# Fitting an antibody to the helices and loops of an ArpU regulator

How does one antibody cover a surface that is part charged, part polar and part greasy? This site on an ArpU family phage transcriptional regulator from Pediococcus mixes arginines and an aspartate with amides, prolines and aromatic rings. Burying nonpolar surface is generally favorable, but each polar group taken out of water needs a new partner.

Target sequence: MDVMTLPKLNEKATGNQVKDFFRREYPRIARLAGKNPTELKSTNIDDMPRAPQYGNHVEDNVIEFSNNQLEYLRVVNAIKGCSMISQQIILYDLIQGYNVGWVSAALKYSPQRYNDLKKYAMNEFADTYEYWSGEDLHVYF

Starting antibody Fv: VH: QITLKESGPTLVKPTQTLTLTCTVSGFSLTDYAVHWIRQPPGKALEWLGVIFPLGDKHYNAAFMSRLTITKDNSKNQVVLTMNNMDPVDTATYYCARTANTSNALGYWGQGTLVTVSS VL: DIQMTQSPSSLSASVGDRVTITCKASQDINDNLAWYQQKPGKAPKLLIYDADNRYTGVPDRFSGSGYGTDFTFTISSLQPEDIATYFCQQYFSWPETFGQGTKLEIK

This is the structural model for those sequences.
């Protein structure tokens, strides 16, 4: 079997889809759940309630979530499923919108290393978000 | 439709305080940072500062001692205050928002010319 | 602060010409560079973001390239409506900084 006949993950294009998600889709998901989009931070993410994976709705739970609240919590679950470095990059860079110079300095990485870690973080989120939400942000060649 | 519009006085005397208001429409200040930039006549643009959705601010160190940026999310307003104005502060003042997928500035107000003179 | 050195400061060209403007950053900014068009009395318009991406609605004759410190902006076939001043801008770190601009005129 020739590798050229299989779909190959386009990590850069996948990263661009994740950036678009956090800039365009996530703020709306948060607002529809009654949340300020930027209130999610490294200091509070662990305290967020856990929602079921998409398609495995917990109907017997005494707490009833709206569909909008479930979508928000699935984003939170997907972020929490990433490595700690990836969580910090997502929260500071993609959600808070701080520039690369500030975030890379705060996390104590060179710009080059930070760029690699950010690409990894975005692709890791695409994997975890698909697991929790069923939505596929991956792009293939 | 995303818009930003600067308003405030067009003439200020030296030593006075300038207050400019950026009124935004088509997006929420809880979602996007707003930047202030100025352009002296015939000169390069100068970045003044930014206010983030949660109210965190960052200023250009060159202006930091006399510059304040605040906002009111419910009024869709971002306010620039610059103390101790001098004739060299004569410029067109802009507010701007980032593009949807980049920190490049995709949306600009029309700008307001502020003249500082006796 | 990161200084943005733009060249040339002015340029005169004919309709249909290929126009090239360069911008050099005083330190590595990855691809955190934008190009703007500004006409007299108007706010800047974003043309190119992240060094090489055309902004929405920008004609395909406009392009950008570069990474790190050296960046190039190109108009492949100059049109009469392209008379303007063009700026680069870095947004890698605070303070964000702009090039001095290139005034483009038609012969």
């Amino acid at each position: 079997m020739d590798v050229m006949t299989l779909p190959k993950l386009n990590e850069k294009a996948t990263g661009n889809q994740v950036k678009d998600f956090f800039r365009r889709e996530y703020p709306r998901i948060a607002r529809l759940a009654g949340k300020n989009p930027t209130e999610l931070k490294s200091t509070n993410i662990d305290d967020m309630p856990r929602a079921p994976q998409y398609g495995n709705h917990v109907e017997d739970n005494v707490i009833e979530f709206s569909n909008n609240q479930l979508e928000y919590l699935r984003v939170v679950n997907a972020i929490k499923g990433c490595s700690m470095i990836s969580q910090q990059i997502i929260l500071y860079d993609l959600i808070q919108g701080y520039n690369v110079g500030w975030v890379s300095a705060a996390l104590k990485y060179s710009p080059q290393r930070y760029n690699d870690l950010k690409k990894y973080a975005m692709n890791e989120f695409a994997d975890t978000y698909e697991y929790w939400s069923g939505e596929d942000l991956h792009v293939y060649f | 439709q995303i818009t930003l519009k600067e308003s405030g006085p067009t003439l200020v005397k030296p030593t006075q305080t300038l207050t400019l208001t950026c009124t935004v429409s088509g997006f929420s200040l809880t979602d996007y940072a707003v930047h202030w930039i100025r352009q002296p006549p015939g000169k390069a643009l100068e970045w003044l500062g930014v206010i983030f959705p949660l109210g965190d601010k960052h200023y250009n160190a060159a202006f930091m001692s006399r510059l304040t940026i605040t906002k009111d999310n419910s009024k869709n307003q971002v306010v620039l205050t610059m103390n101790n104005m001098d004739p060299v502060d004569t410029a067109t003042y802009y507010c701007a928002r980032t593009a949807n997928t980049s920190n490049a500035l995709g949306y600009w107000g029309q700008g307001t010319l502020v003249t500082v003179s006796s | 602060d990161i200084q943005m050195t733009q060249s040339p400061s002015s340029l005169s060209a004919s309709v249909g010409d290929r126009v090239t403007i360069t911008c050099k950053a005083s330190q590595d900014i990855n691809d955190n560079l934008a190009w703007y068009q500004q006409k007299p009395g108007k706010a800047p318009k974003l043309l190119i973001y992240d060094a090489d991406n055309r902004y929405t609605g920008v004609p395909d004759r406009f392009s950008g390239s570069g990474y790190g410190t050296d960046f190039t902006f190109t108009i492949s076939s100059l049109q009469p409506e392209d008379i303007a001043t063009y700026f680069c801008q870095q947004y890698f770190s605070w303070p964000e900084t702009f090039g001095q601009g290139t005034k483009l005129e038609i012969k």

All structures and binding effects here are computed predictions, and none has been measured. Numbering is sequential along each chain and follows no antibody scheme. Antibody residues are marked heavy or light, and unmarked residues belong to the target. Each mutant is built on and compared with the reference, the best design so far.

## Heavy T101Y

What happens when a small threonine in CDR-H3 becomes a tyrosine?

Result: The mutant ranks about level with the reference, and the edit is dropped. Heavy T101 rests against D20 on a target helix, and the tyrosine does the same. The larger side chain finds no new partner.

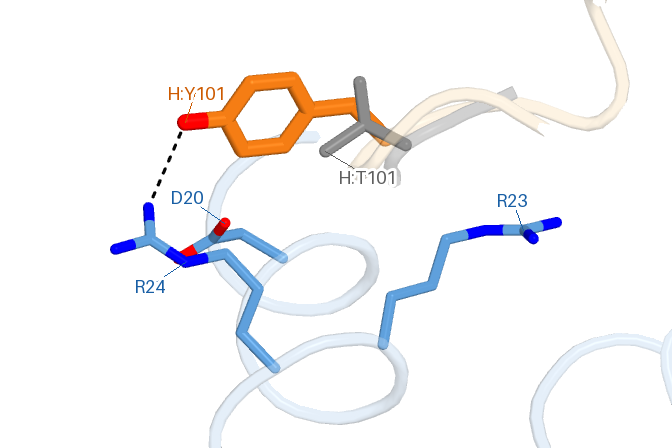
Heavy T101Y is shown with the old side chain in gray, the new one in orange and target residues D20, R23 and R24 in blue. Dashes in these pictures mark polar contacts in a single prediction; the text goes by what most predictions agree on, which may be fewer bonds.

## Light N30L

How does the design fare with leucine in place of a similarly sized asparagine in CDR-L1?

Result: It ranks higher and becomes the reference. Light N30 lies against P111 alone, whereas leucine also reaches Q112 and N115 on the same helical stretch. A plausible reading is that leucine covers the proline ring and the neighboring side-chain carbons without the cost of taking its own amide out of water. The gain comes even though heavy T98 loses its hydrogen bond to R23.

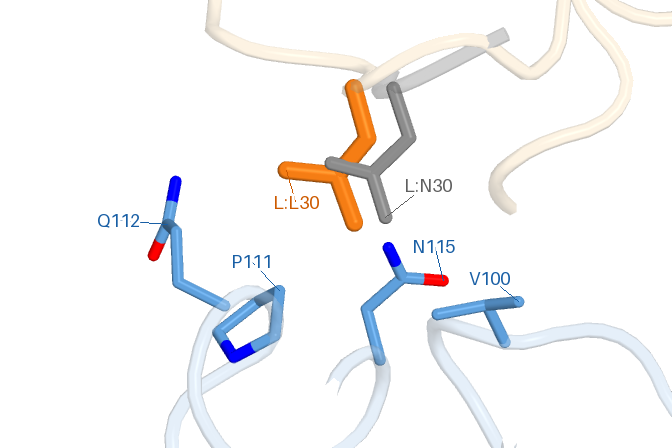
Light N30L is shown with target residues V100, P111, Q112 and N115.

## Heavy T101Y with light L30 in place

Does the same CDR-H3 tyrosine behave as before on the new reference?

Result: This time it ranks lower, so threonine stays. The tyrosine keeps the contact with D20 and adds one with N16, which does not explain the drop. Touching more of the target is no guarantee of a better design.

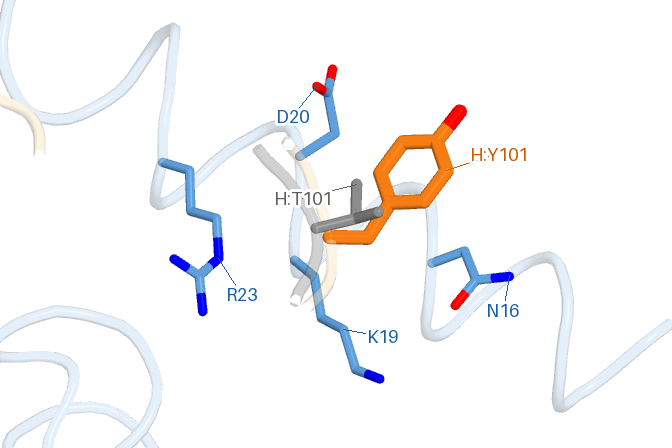
Heavy T101Y appears beside target residues N16, K19, D20 and R23.

## Light D52V

What follows from trading a CDR-L2 aspartate for valine?

Result: The mutant ranks lower and is set aside. In the reference, light D52 forms a salt bridge with K12, while valine has no lasting contact with the target. Losing the charge pair is the likely cost, since a short hydrocarbon cannot replace a carboxylate as the partner of a lysine.

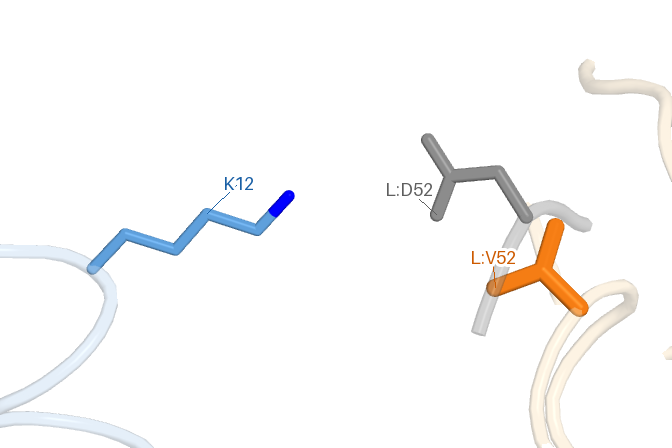
Light D52V is drawn with target residue K12.

## Heavy L54N

Suppose a CDR-H2 leucine becomes asparagine: which way does the ranking go?

Result: It hardly moves, and the reference stands. Heavy L54 sits against the loop residue T38. Asparagine gives up that contact and forms a hydrogen bond to Q96, so the two interactions may be of similar worth in this setting.

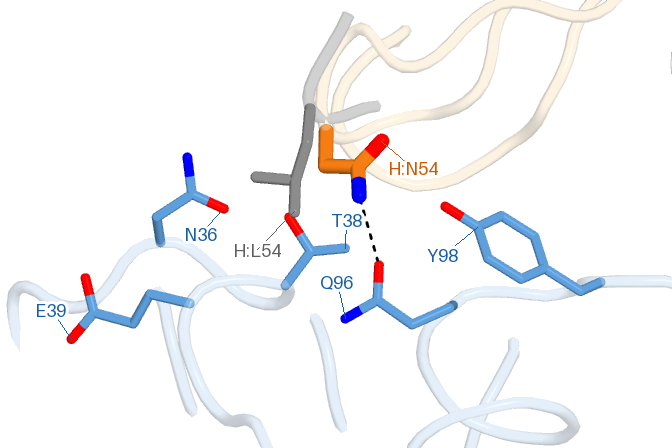
Heavy L54N is shown among target residues N36, T38, E39, Q96 and Y98.

## Heavy T98L

What does leucine do in place of the threonine near the start of CDR-H3?

Result: Mutant and reference rank about the same, and the edit is not kept. Heavy T98 only grazes R23 in the reference, and leucine merely brushes R23 and G97. Neither appears engaged enough for the swap to matter.

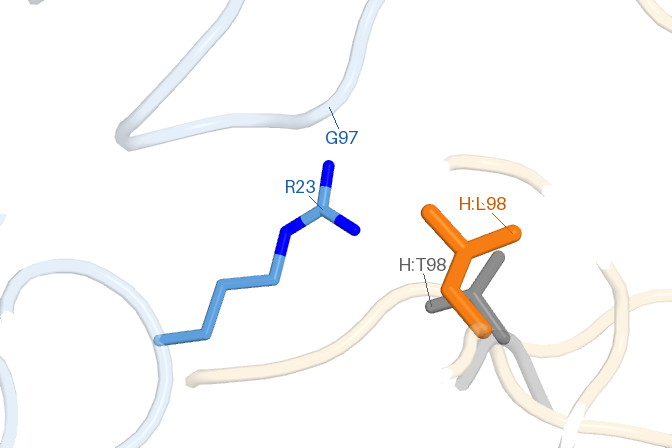
Heavy T98L appears with target residues R23 and G97.

## Heavy F52L and heavy L54N

What if the CDR-H2 asparagine comes together with a nearby change from phenylalanine to leucine?

Result: The pair ranks higher, and both edits join light N30L in the reference. Where heavy F52 lies against Y98, heavy L52 meets both G97 and Y98. Heavy N54 now retains the T38 contact that leucine makes and forms hydrogen bonds to Q96 and Y98. Elsewhere, heavy N100 loses its contact with R24.

The smaller side chain at heavy 52 may let CDR-H2 settle against the target loop, placing the amide where it can use more of its bonding capacity. That is an inference. Heavy L54N alone changes little and heavy F52L is not tested alone, so the credit belongs to the pair.

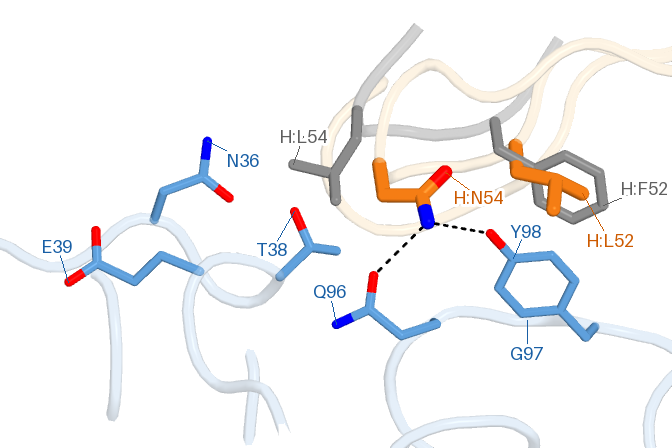
Heavy F52L and heavy L54N are shown with target residues including T38, Q96, G97 and Y98.

## Light W94Y

How does tyrosine compare with tryptophan in CDR-L3?

Result: The two rank about equally, and tryptophan stays. Light W94 spreads over Y98, N99 and W102. Tyrosine keeps N99 and W102, lets go of Y98 and adds a hydrogen bond to the N99 backbone. The new bond may offset the smaller ring.

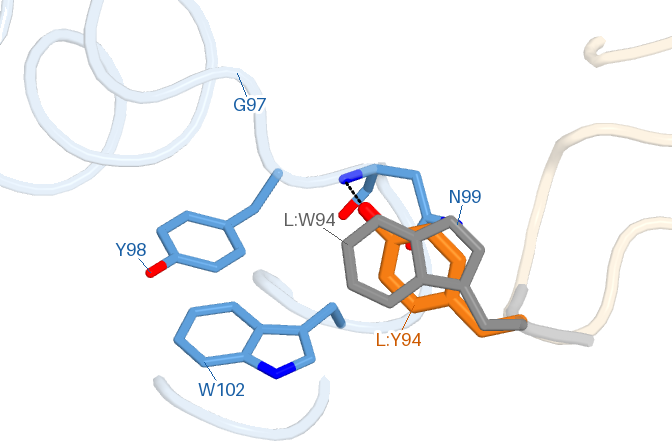
Light W94Y is drawn beside target residues G97, Y98, N99 and W102.

## Heavy N100Y

What comes of replacing a CDR-H3 asparagine with tyrosine?

Result: The ranking is essentially unchanged, as is the reference. Heavy N100 bonds to R23 through its backbone, an interaction that tyrosine preserves. The ring also leans on R24, but that added contact brings no evident benefit.

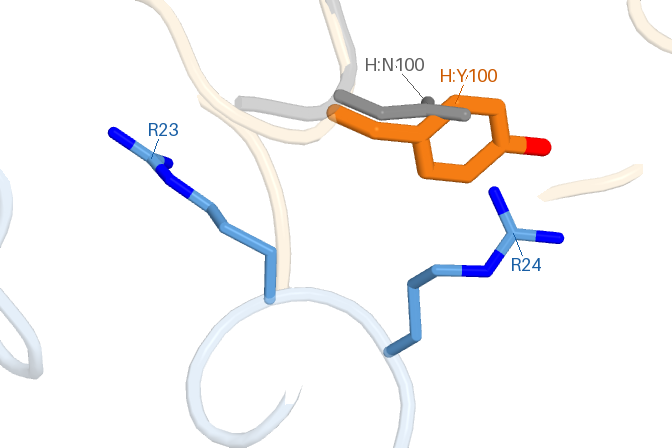
Heavy N100Y is shown with target residues R23 and R24.

## Heavy S28L and heavy N100Y

And if that tyrosine is paired with a leucine in place of a CDR-H1 serine?

Result: This mutant also ranks alongside the reference, and neither edit is carried forward. Heavy L28 settles against R31, which serine only skims. Meanwhile heavy Y100 lacks the backbone hydrogen bond and has only glancing contact with R23 and R24, and heavy L52 slips off G97. The gain and the losses may cancel.

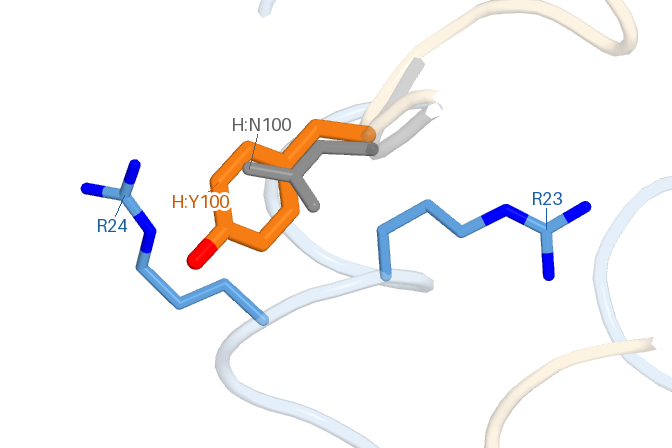
The heavy N100Y edit of this mutant appears with target residues R23 and R24.

## Heavy L52N and light W94Y

Where does the design land with asparagine at heavy 52 in CDR-H2 and tyrosine at light 94 in CDR-L3?

Result: It ranks far lower, and both edits are discarded. The antibody shifts on the target, and neither new side chain holds a steady contact. Heavy 52 loses G97 and Y98, while light 94 loses Y98, N99 and W102.

Because light W94Y alone is tolerated, suspicion falls on heavy L52N, by itself or in combination. Asparagine is close to leucine in size, but its amide is probably a poor fit for a spot against Y98 that accepts the nonpolar phenylalanine and leucine.

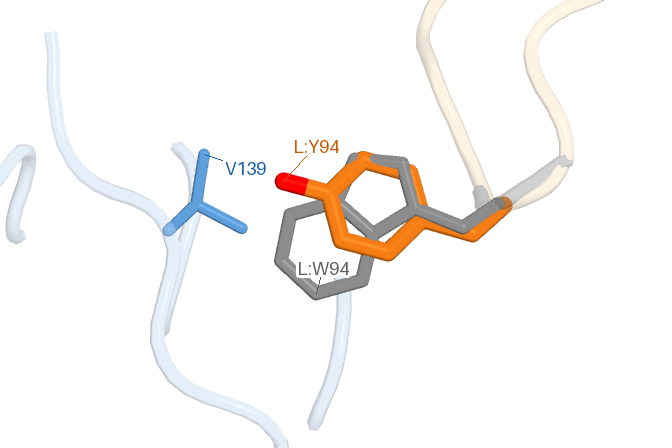
Light W94Y is shown with target residue V139, with the old binder laid onto the new pose.

## Heavy N54L and heavy N100D

What is the effect of returning heavy 54 to leucine while placing an aspartate in CDR-H3?

Result: The mutant ranks far below the reference, which stays as it is. Heavy L54 touches T38 and Q96 but cannot make the asparagine's hydrogen bonds to Q96 and Y98, and heavy L52 loses G97. Heavy D100 exchanges the backbone bond to R23 for packing and a salt bridge with R24, yet it also sits close to the like-charged D20.

Lost hydrogen bonds and charge repulsion are both plausible causes, and this mutant cannot separate them. Neither the R24 salt bridge nor one gained between light D52 and K12 rescues it.

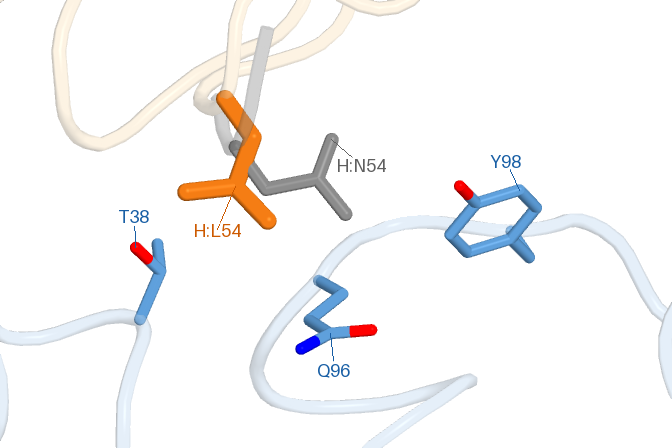
Heavy N54L is drawn with target residues T38, Q96 and Y98.

## Light N32T and light W94Y

How does a threonine in CDR-L1 combine with the CDR-L3 tyrosine?

Result: There is no clear change in rank, so neither edit is adopted. Light 32 only brushes V100, whether it is asparagine or threonine. Light Y94 again trades the Y98 contact for a bond to the N99 backbone while staying against N99 and W102. New contacts of heavy H58 with W102 and heavy N100 with R24 yield no net advantage.

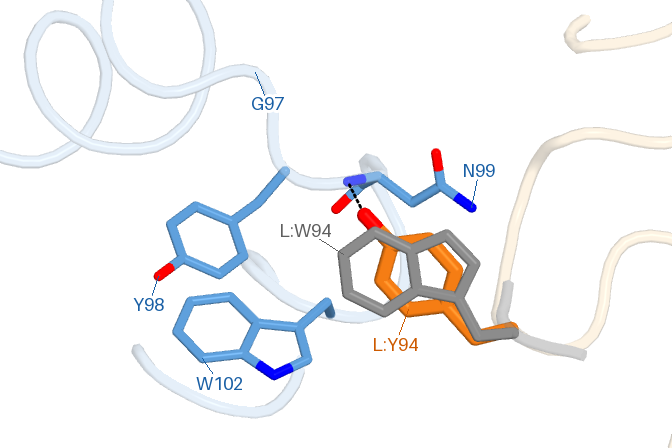
Light W94Y appears among target residues G97, Y98, N99 and W102.

## Light F92L and light W94Y

What happens when two CDR-L3 aromatics change together, phenylalanine to leucine and tryptophan to tyrosine?

Result: The mutant ranks about even with the reference and does not replace it. Light F92 covers V100, G101 and P111. Leucine keeps only V100 of that packing, but the backbone-to-backbone hydrogen bond with G101 survives, and its backbone gains a bond to N99. Light Y94 again touches N99 and W102 and bonds to the N99 backbone. These hydrogen bonds may be why smaller side chains are tolerated.

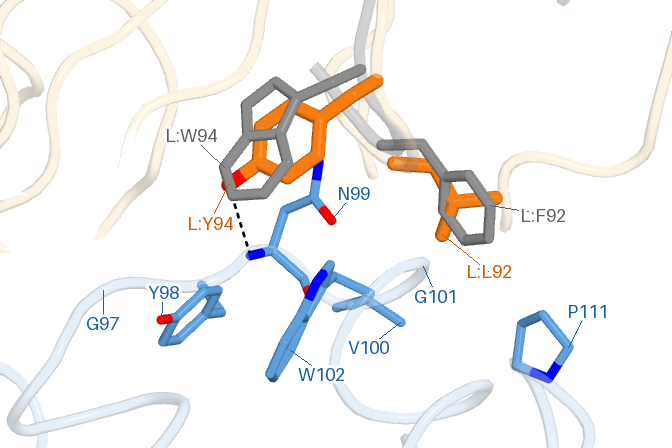
Light F92L and light W94Y are shown with target residues including N99, V100, G101, W102 and P111.

## The design with light N30L, heavy F52L and heavy L54N

The best design overall carries these three edits. It ranks far higher than the starting antibody, and its interface is predicted with confidence.

Final sequence: VH: QITLKESGPTLVKPTQTLTLTCTVSGFSLTDYAVHWIRQPPGKALEWLGVILPNGDKHYNAAFMSRLTITKDNSKNQVVLTMNNMDPVDTATYYCARTANTSNALGYWGQGTLVTVSS VL: DIQMTQSPSSLSASVGDRVTITCKASQDILDNLAWYQQKPGKAPKLLIYDADNRYTGVPDRFSGSGYGTDFTFTISSLQPEDIATYFCQQYFSWPETFGQGTKLEIK

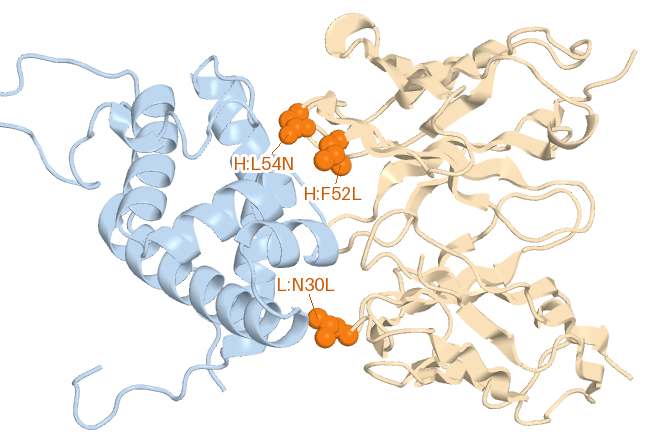
The whole final complex is shown with the target in pale blue, the binder in pale orange and the side chains that differ from the start as orange spheres.

## What does this target want from a binder?

The predictions favor a hold on the stretch from Q96 to W102 by both chains. On the heavy side, that means a nonpolar leucine at heavy 52 against G97 and Y98, paired with an amide at heavy 54 that bonds to Q96 and Y98. Heavy D56 also bonds to Y98. On the light side, light 94 accepts tryptophan or tyrosine against N99 and W102, and a nonpolar residue at light 92 covers V100 while its backbone pairs with G101.

At the helix bearing P111, Q112 and N115, the predictions favor leucine over asparagine at light 30, with the framework residue light Y67 bonding to Q112 nearby. The charged helical surface is met by the salt bridge from heavy D31 to R31, by heavy Y32 and the heavy N100 backbone at R23, and by the small heavy T101 at D20.

The predictions argue against tyrosine at heavy 101 and against valine for the aspartate at light 52, although its salt bridge with K12 comes and goes between models. With less certainty about the individual edits, they also warn against asparagine at heavy 52, and against removing the heavy 54 amide while putting an acid near D20. Extra contact with R24 or R31 brings no predicted gain in these mutants. The designs that rank higher pair nonpolar packing with well-placed hydrogen bonds, and they do so without larger side chains.